A tryptophan in one helix of the target, followed by a loop that carries a phenylalanine, marks the site examined here. The target is a toxin-antitoxin system antitoxin component (TIGR02293 family) from Salinibacter ruber, possibly just one domain of it, and the binder is a nanobody. All structures and binding outcomes are computed estimates, and none has been tested by experiment.

The target sequence: MSQNVMAVPTQRSTETISLPSYLPASEEPATETVEAIREGLPAEVLGWLKERLGLTAEELAGVIHISRRTMSRRKKEGRLKPDESERAVRLIRLYRRAAEVLGGPEEATGWLREKNFALGGETPLQFADTEPGARRVERLLGQIEHGIPT

The starting nanobody: QVQLVESGGGLVQTGDSLRLSCAASGRTSSIYSMGWFRQAPGKERELVAAIRWSDGRTYYADFAKGRFTISRDNAKNMLYLRMSSLKPEDTAVYYCAASSLKVDKYALALFAYWGQGTQVTVSS

In silico complex, binder last:
Amino acid sequence: MSQNVMAVPTQRSTETISLPSYLPASEEPATETVEAIREGLPAEVLGWLKERLGLTAEELAGVIHISRRTMSRRKKEGRLKPDESERAVRLIRLYRRAAEVLGGPEEATGWLREKNFALGGETPLQFADTEPGARRVERLLGQIEHGIPT
Amino acid sequence: QVQLVESGGGLVQTGDSLRLSCAASGRTSSIYSMGWFRQAPGKERELVAAIRWSDGRTYYADFAKGRFTISRDNAKNMLYLRMSSLKPEDTAVYYCAASSLKVDKYALALFAYWGQGTQVTVSS
Repeated sequence: MSQNVMAVPTQRSTETISLPSYLPASEEPATETVEAIREGLPAEVLGWLKERLGLTAEELAGVIHISRRTMSRRKKEGRLKPDESERAVRLIRLYRRAAEVLGGPEEATGWLREKNFALGGETPLQFADTEPGARRVERLLGQIEHGIPT
Repeated sequence: QVQLVESGGGLVQTGDSLRLSCAASGRTSSIYSMGWFRQAPGKERELVAAIRWSDGRTYYADFAKGRFTISRDNAKNMLYLRMSSLKPEDTAVYYCAASSLKVDKYALALFAYWGQGTQVTVSS
């Protein structure tokens, strides 16, 4: 008498990442996001990134190309410059995408910070310090999502 | 950190069977999944089979189904790959890999820990 095999698990719930209020919840760039970058994000986004991604100041500085001295100055000034803001938005986009694909914020931060053979031994976070690198990390997440071996 | 050491590779003939072993040490309580990957000369590293460590659920690449069996021994922190009906196209370096991410996907990009590999050569 054969036992019925358990059905393949259905879709898992993806934990939603809470974004700062000055960024829209949508993944698609909105006019509001473009305007926020051009105006400069509130400097508080630096603290938000450190906390959510579990980063040291050195790691954040490396990914968004802002020295630790400059980060301190931006916190006193209250706003990032537009280019700094775009790099912050890019990192937030990667974090959101990783959490969506991997099932939650802890999985996303774990993956982003681990050395990765597909990236020549660098971490996805290290690779995200340039636009081509960030695009490759996004492509890697897409391959993982669709079950394509990478 | 997790350390992985493969063994059991070698030179065999077409149609032979071979069993690979992988010993895991270090922070083995963090392992969520393990797998075998292979890389032939000039080709990309590809998944052969994977196993979820807690309950032993398996996944196989299409070329491995029916010929290869992944298994584990939790008490000894050992991963195995039994390969049967070997063909020359199975010639490759075989790598043991492990992931600590709680993700039920087995793409190469999810495995942070790798062994140094063991060569399997299948002659005609």

Residues are numbered sequentially along each chain, not by an antibody scheme. The nanobody works mainly through CDR3. Its A109 forms backbone hydrogen bonds with that tryptophan, target W111, and with target N116, while resting against target L140 and I144. Binder K105, A107 and L110 also gather around I144. Binder L101 lies on target G110 and W111, and binder V103 on target L102 and E107. The target's loop meets binder L108, A112 and framework R45. Each round edits the template, meaning the best design so far, and is judged against it.

Round 1 tries K102→Q in CDR3, and the modelled interaction gets much weaker. The lysine only grazes target L102 and E107, yet with glutamine there is no reliable placement of the nanobody. Its positive charge may complement E107 even without close contact, something a neutral amide cannot do.

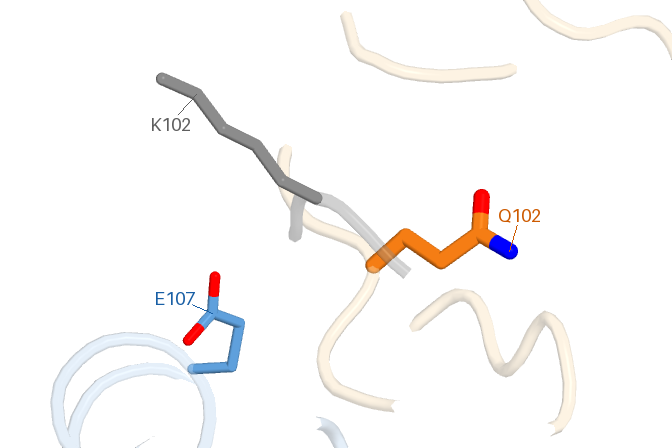
Binder K102→Q beside target E107, with the variant laid onto the earlier pose, the old side chain in gray, the new one in orange and the target in blue. Each close-up shows one of several predicted models, with close polar atoms joined by dashes; the text goes by what most predictions agree on, which may be fewer bonds.

In round 2, L110→Y greatly weakens the modelled interaction. This CDR3 leucine sits against target I144, a natural pairing of two nonpolar side chains, whereas the tyrosine variant finds no convincing pose. Tyrosine brings both a ring and a hydroxyl, and this round alone cannot say which is the trouble.

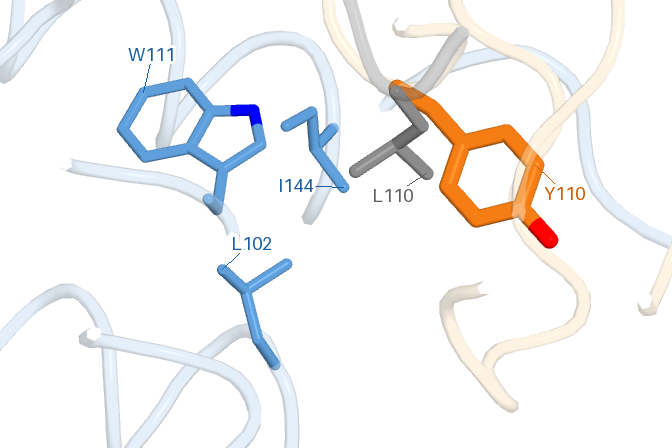
Binder L110→Y with target L102, W111 and I144.

Round 3 makes L101→D, also in CDR3, and the modelled interaction is far weaker. The leucine covers target G110 and W111, where glycine's lack of a side chain leaves room for a hydrophobic partner to lie close. With aspartate, no dependable complex emerges. Shielding a carboxylate from water is costly, and nearby target E107 may repel it as well.

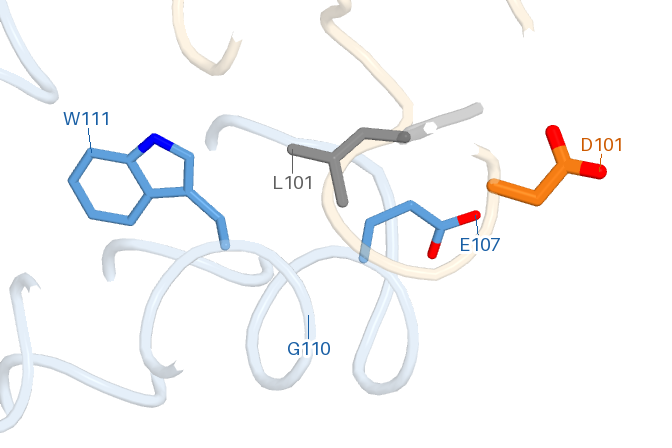
Binder L101→D laid onto the earlier pose, near target E107, G110 and W111.

Round 4 combines R52→Y/L110→Y, and again the modelled interaction loses a great deal of strength. Binder R52, in CDR2, has no lasting contact with the target, while L110 leans on target I144. The variant's pose is uncertain. Since L110→Y does similar damage alone, we learn only that the CDR2 edit does not rescue it.

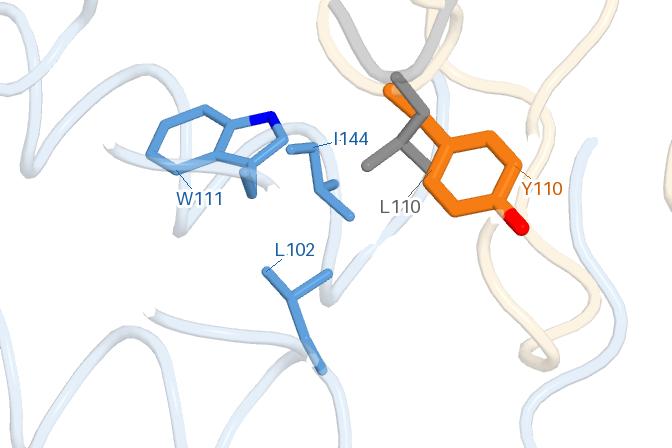
The L110→Y edit of this pair, with target L102, W111 and I144.

With Y59→H in round 5, the modelled interaction gets stronger. Neither the tyrosine nor the histidine at this CDR2 position touches the target consistently, so direct contacts do not explain the gain. The pose does shift, which suggests an indirect effect on how the nanobody sits. This variant becomes the template.

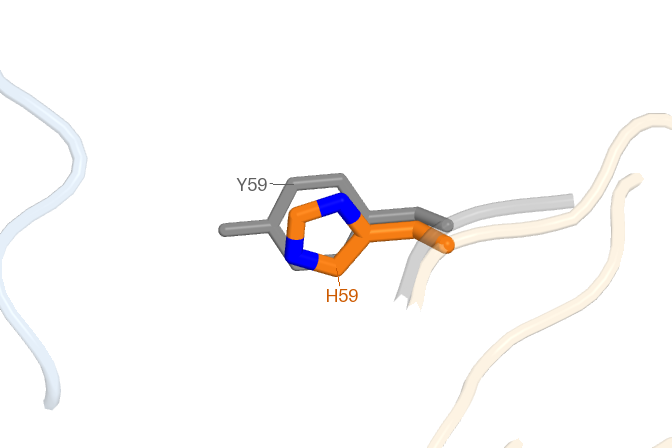
Binder Y59→H, with no target residue close enough to be drawn.

Round 6 brings A112→T in CDR3, which leaves the modelled interaction much weaker. Both alanine and threonine rest against target E114, so no change of partner accounts for the drop. Threonine branches right next to the backbone and may fit awkwardly where a methyl group suffices. The template keeps its alanine.

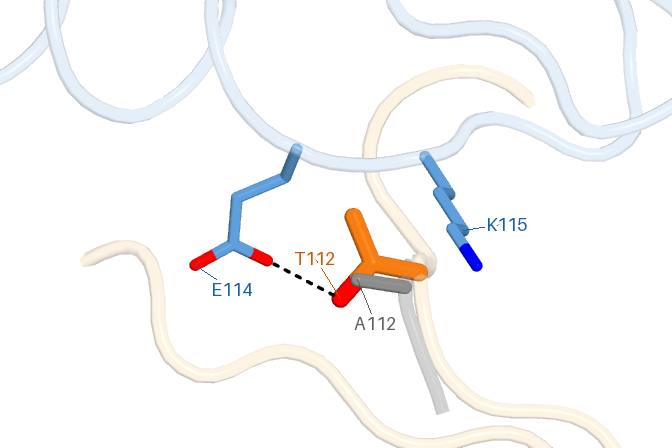
Binder A112→T beside target E114 and K115.

A107→Y, the CDR3 edit of round 7, sharply weakens the modelled interaction. The alanine touches target I144, and the tyrosine keeps that contact while reaching on to target G147. Touching more of the target is therefore no guarantee of improvement. The long phenol side chain may be hard to accommodate, though the contacts themselves reveal no cause.

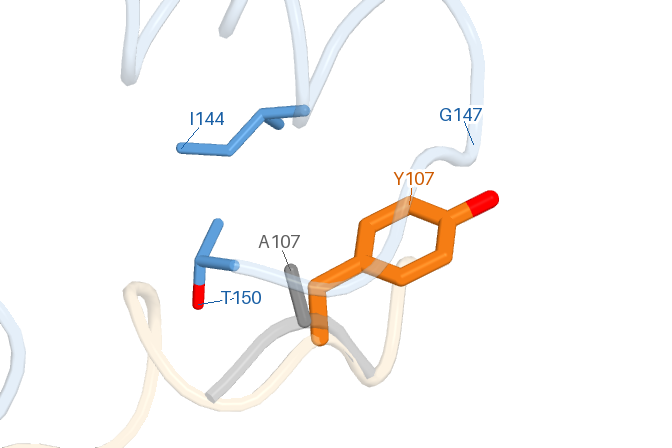
Binder A107→Y with target I144, G147 and T150.

Round 8 tests L108→A in CDR3, and the modelled interaction strengthens. The leucine lies against target F117, whereas the alanine has no persistent contact in this model, and the pose shifts. A plausible reading is that leucine's bulk keeps the rest of CDR3 from settling, at a cost greater than its own contact repays. The template now carries H59 and A108.

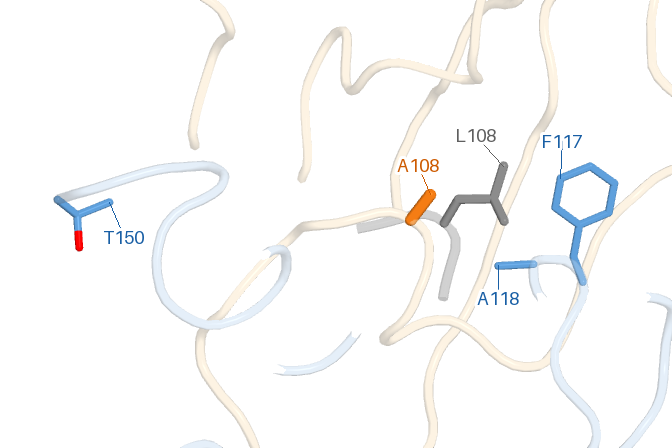
Binder L108→A with target F117, A118 and T150.

In round 9, L101→T makes the modelled interaction weaker. In the current template, the leucine spans target G110, W111 and E114, but threonine gives these up and meets target E107 instead. Binder V103 loses its own contact with E107, and framework E44 picks up target T150. Taken with the aspartate result, this suggests that position 101 needs enough nonpolar reach to cover W111.

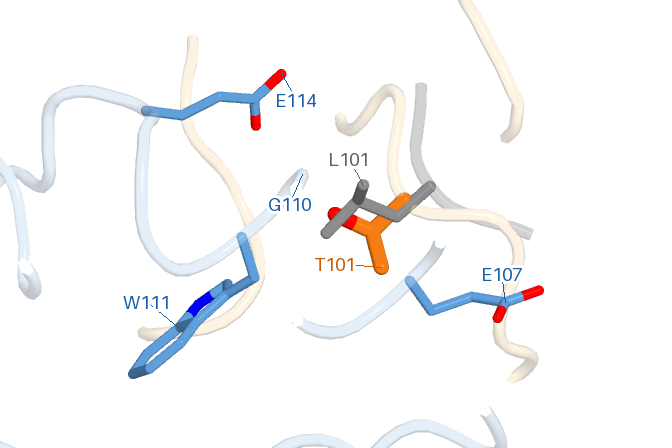
Binder L101→T among target E107, G110, W111 and E114.

Round 10 pairs S100→R/Y106→H, both in CDR3, and the modelled interaction comes out weaker. The serine's hydrogen bond to target E114 becomes an arginine salt bridge, while the tyrosine's glancing touch on target I148 disappears. Binder A109 also gains a backbone hydrogen bond and packing with target T150. These additions look attractive, but a salt bridge near solvent often yields little, because both charges are already well hydrated. Neither edit is tested alone, so the loss cannot be assigned to one.

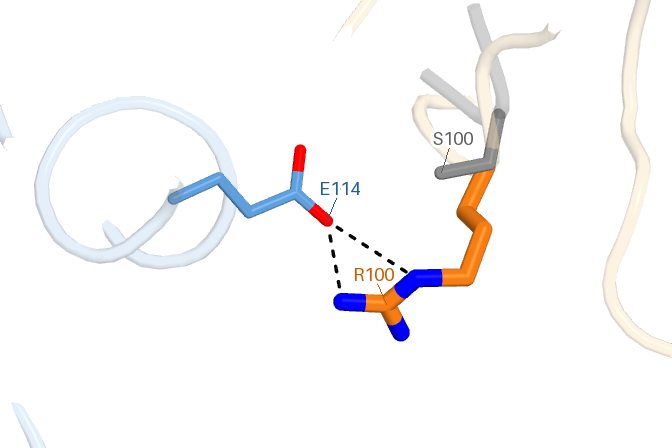
The S100→R edit of this pair, next to target E114.

Round 11 returns to A112→T, now on the template containing A108, and the modelled interaction weakens, though less severely than before. Threonine again preserves the contact with target E114, but binder S100 loses its hydrogen bond to that glutamate. The larger side chain may disturb the local fit. On both templates, alanine is preferred.

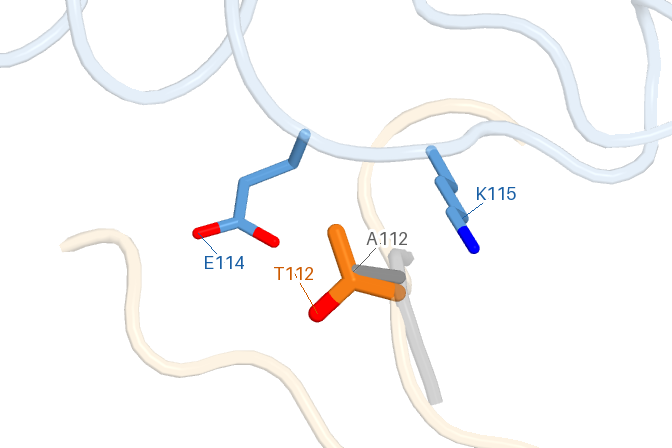
Binder A112→T with target E114 and K115.

For A109→S in round 12, the result is a weaker modelled interaction. This CDR3 position keeps its backbone hydrogen bonds to target W111 and N116 and its contact with target L140. It loses target I144, however, and so do binder K105 and A107. A single added hydroxyl seems enough to loosen the loop from I144, perhaps because it is poorly suited to such nonpolar surroundings.

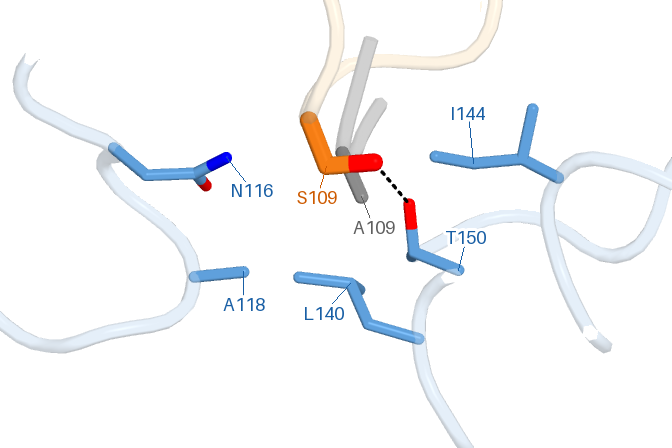
Binder A109→S with target N116, A118, L140, I144 and T150.

Round 13 joins A107→H/L110→F in CDR3, and the modelled interaction gets stronger. Both positions keep target I144, while the histidine adds target Q143 and the phenylalanine adds target L102. Binder K105 gains a hydrogen bond to the backbone of target V101. Meanwhile binder S100 loses its bond to target E114 and binder V103 lets go of target E107, so those contacts appear dispensable.

Tyrosine fared badly at both positions on earlier templates. Histidine offers a shorter, polar ring that may suit a glutamine neighbour, and phenylalanine can bridge nonpolar side chains without a hydroxyl to satisfy. These are inferences, and the credit belongs to the pair. Both edits join H59 and A108 in the template.

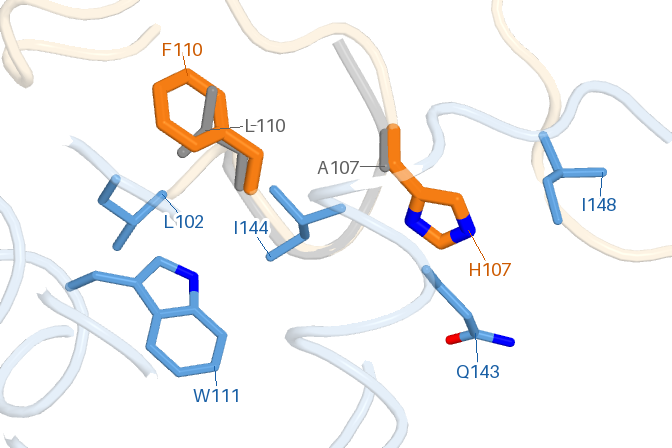
Binder A107→H/L110→F with target L102, W111, Q143, I144 and I148.

In round 14, A109→M makes the modelled interaction far weaker. The alanine fits against target L140 and I144 while its backbone bonds to target W111 and N116, but the methionine variant has no credible pose. Methionine is nonpolar, so size is the likely problem: a long side chain could hold the backbone too far away to form those bonds.

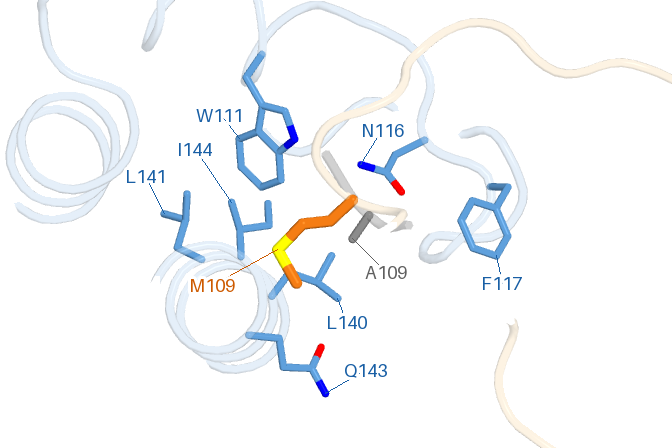
Binder A109→M laid onto the earlier pose, amid target W111, N116, F117, L140 and I144.

Round 15 tries A108→I, and the modelled interaction weakens drastically. In this template the alanine does touch target F117, whereas isoleucine leaves the complex without a well-defined arrangement. This agrees with the earlier gain from trimming leucine: the position appears to favor a small side chain, even beside an inviting aromatic ring.

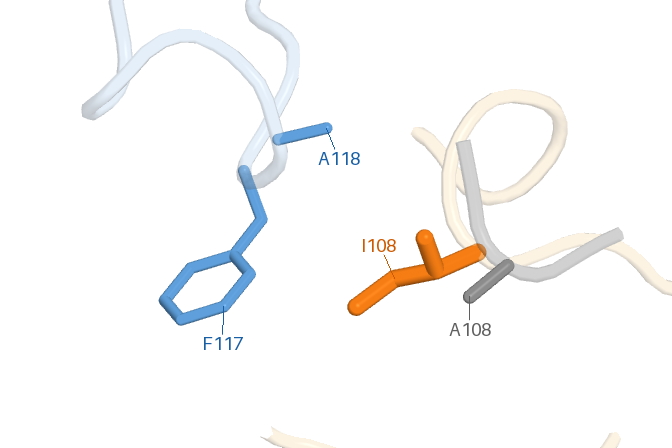
Binder A108→I beside target F117 and A118.

Round 16 combines K105→F/A109→F in CDR3, giving a much weaker modelled interaction. The lysine lies along target I144 and bonds to the backbone of target V101, which a phenylalanine side chain cannot do. The other new ring replaces the small alanine against target L140 and I144. No trustworthy pose results. Crowding at 109 would fit the methionine result, but the two edits cannot be separated.

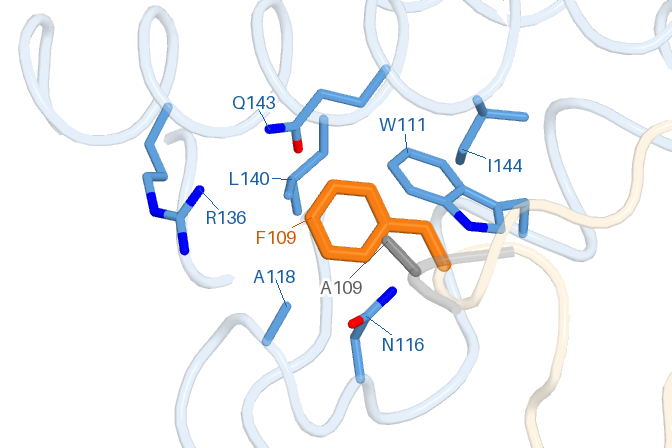
The A109→F edit of this pair laid onto the earlier pose, near target W111, N116, L140 and I144.

The best design overall is the template from round 13, carrying Y59→H/A107→H/L108→A/L110→F. Its modelled interaction is much stronger than that of the starting nanobody, and its interface is predicted with confidence.

Its sequence: QVQLVESGGGLVQTGDSLRLSCAASGRTSSIYSMGWFRQAPGKERELVAAIRWSDGRTHYADFAKGRFTISRDNAKNMLYLRMSSLKPEDTAVYYCAASSLKVDKYHAAFFAYWGQGTQVTVSS

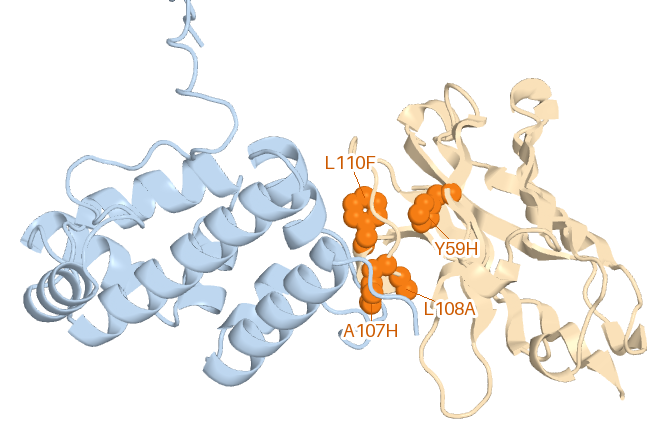
The whole final complex, with the target in pale blue, the binder in pale orange and the side chains that differ from the start as orange spheres.

The predictions favor a closely fitted CDR3 centred on binder A109, whose backbone bonds to target W111 and N116 and whose methyl group meets L140 and I144. Around it, they favor leucine at binder 101 over target G110 and W111, and valine remains at 103 against target L102. Binder H107 and F110, supported only as a pair, extend the coverage of target I144 to Q143 and L102. Lysine is preferred to glutamine at binder 102, and binder K105 supplies both packing on target I144 and a bond to the backbone of V101.

Along the target's loop, the predictions favor small side chains: alanine at binder 108 beside F117, which framework R45 and W114 also touch, and alanine at binder 112 beside E114. Away from the interface, they prefer histidine to tyrosine at binder 59, for reasons the contacts leave open. They argue against short polar or acidic residues at binder 101, tyrosine at 107 or 110, and added bulk or a hydroxyl at 108, 109 or 112 where these were tried. For this target, they reward a snug fit more reliably than extra contacts.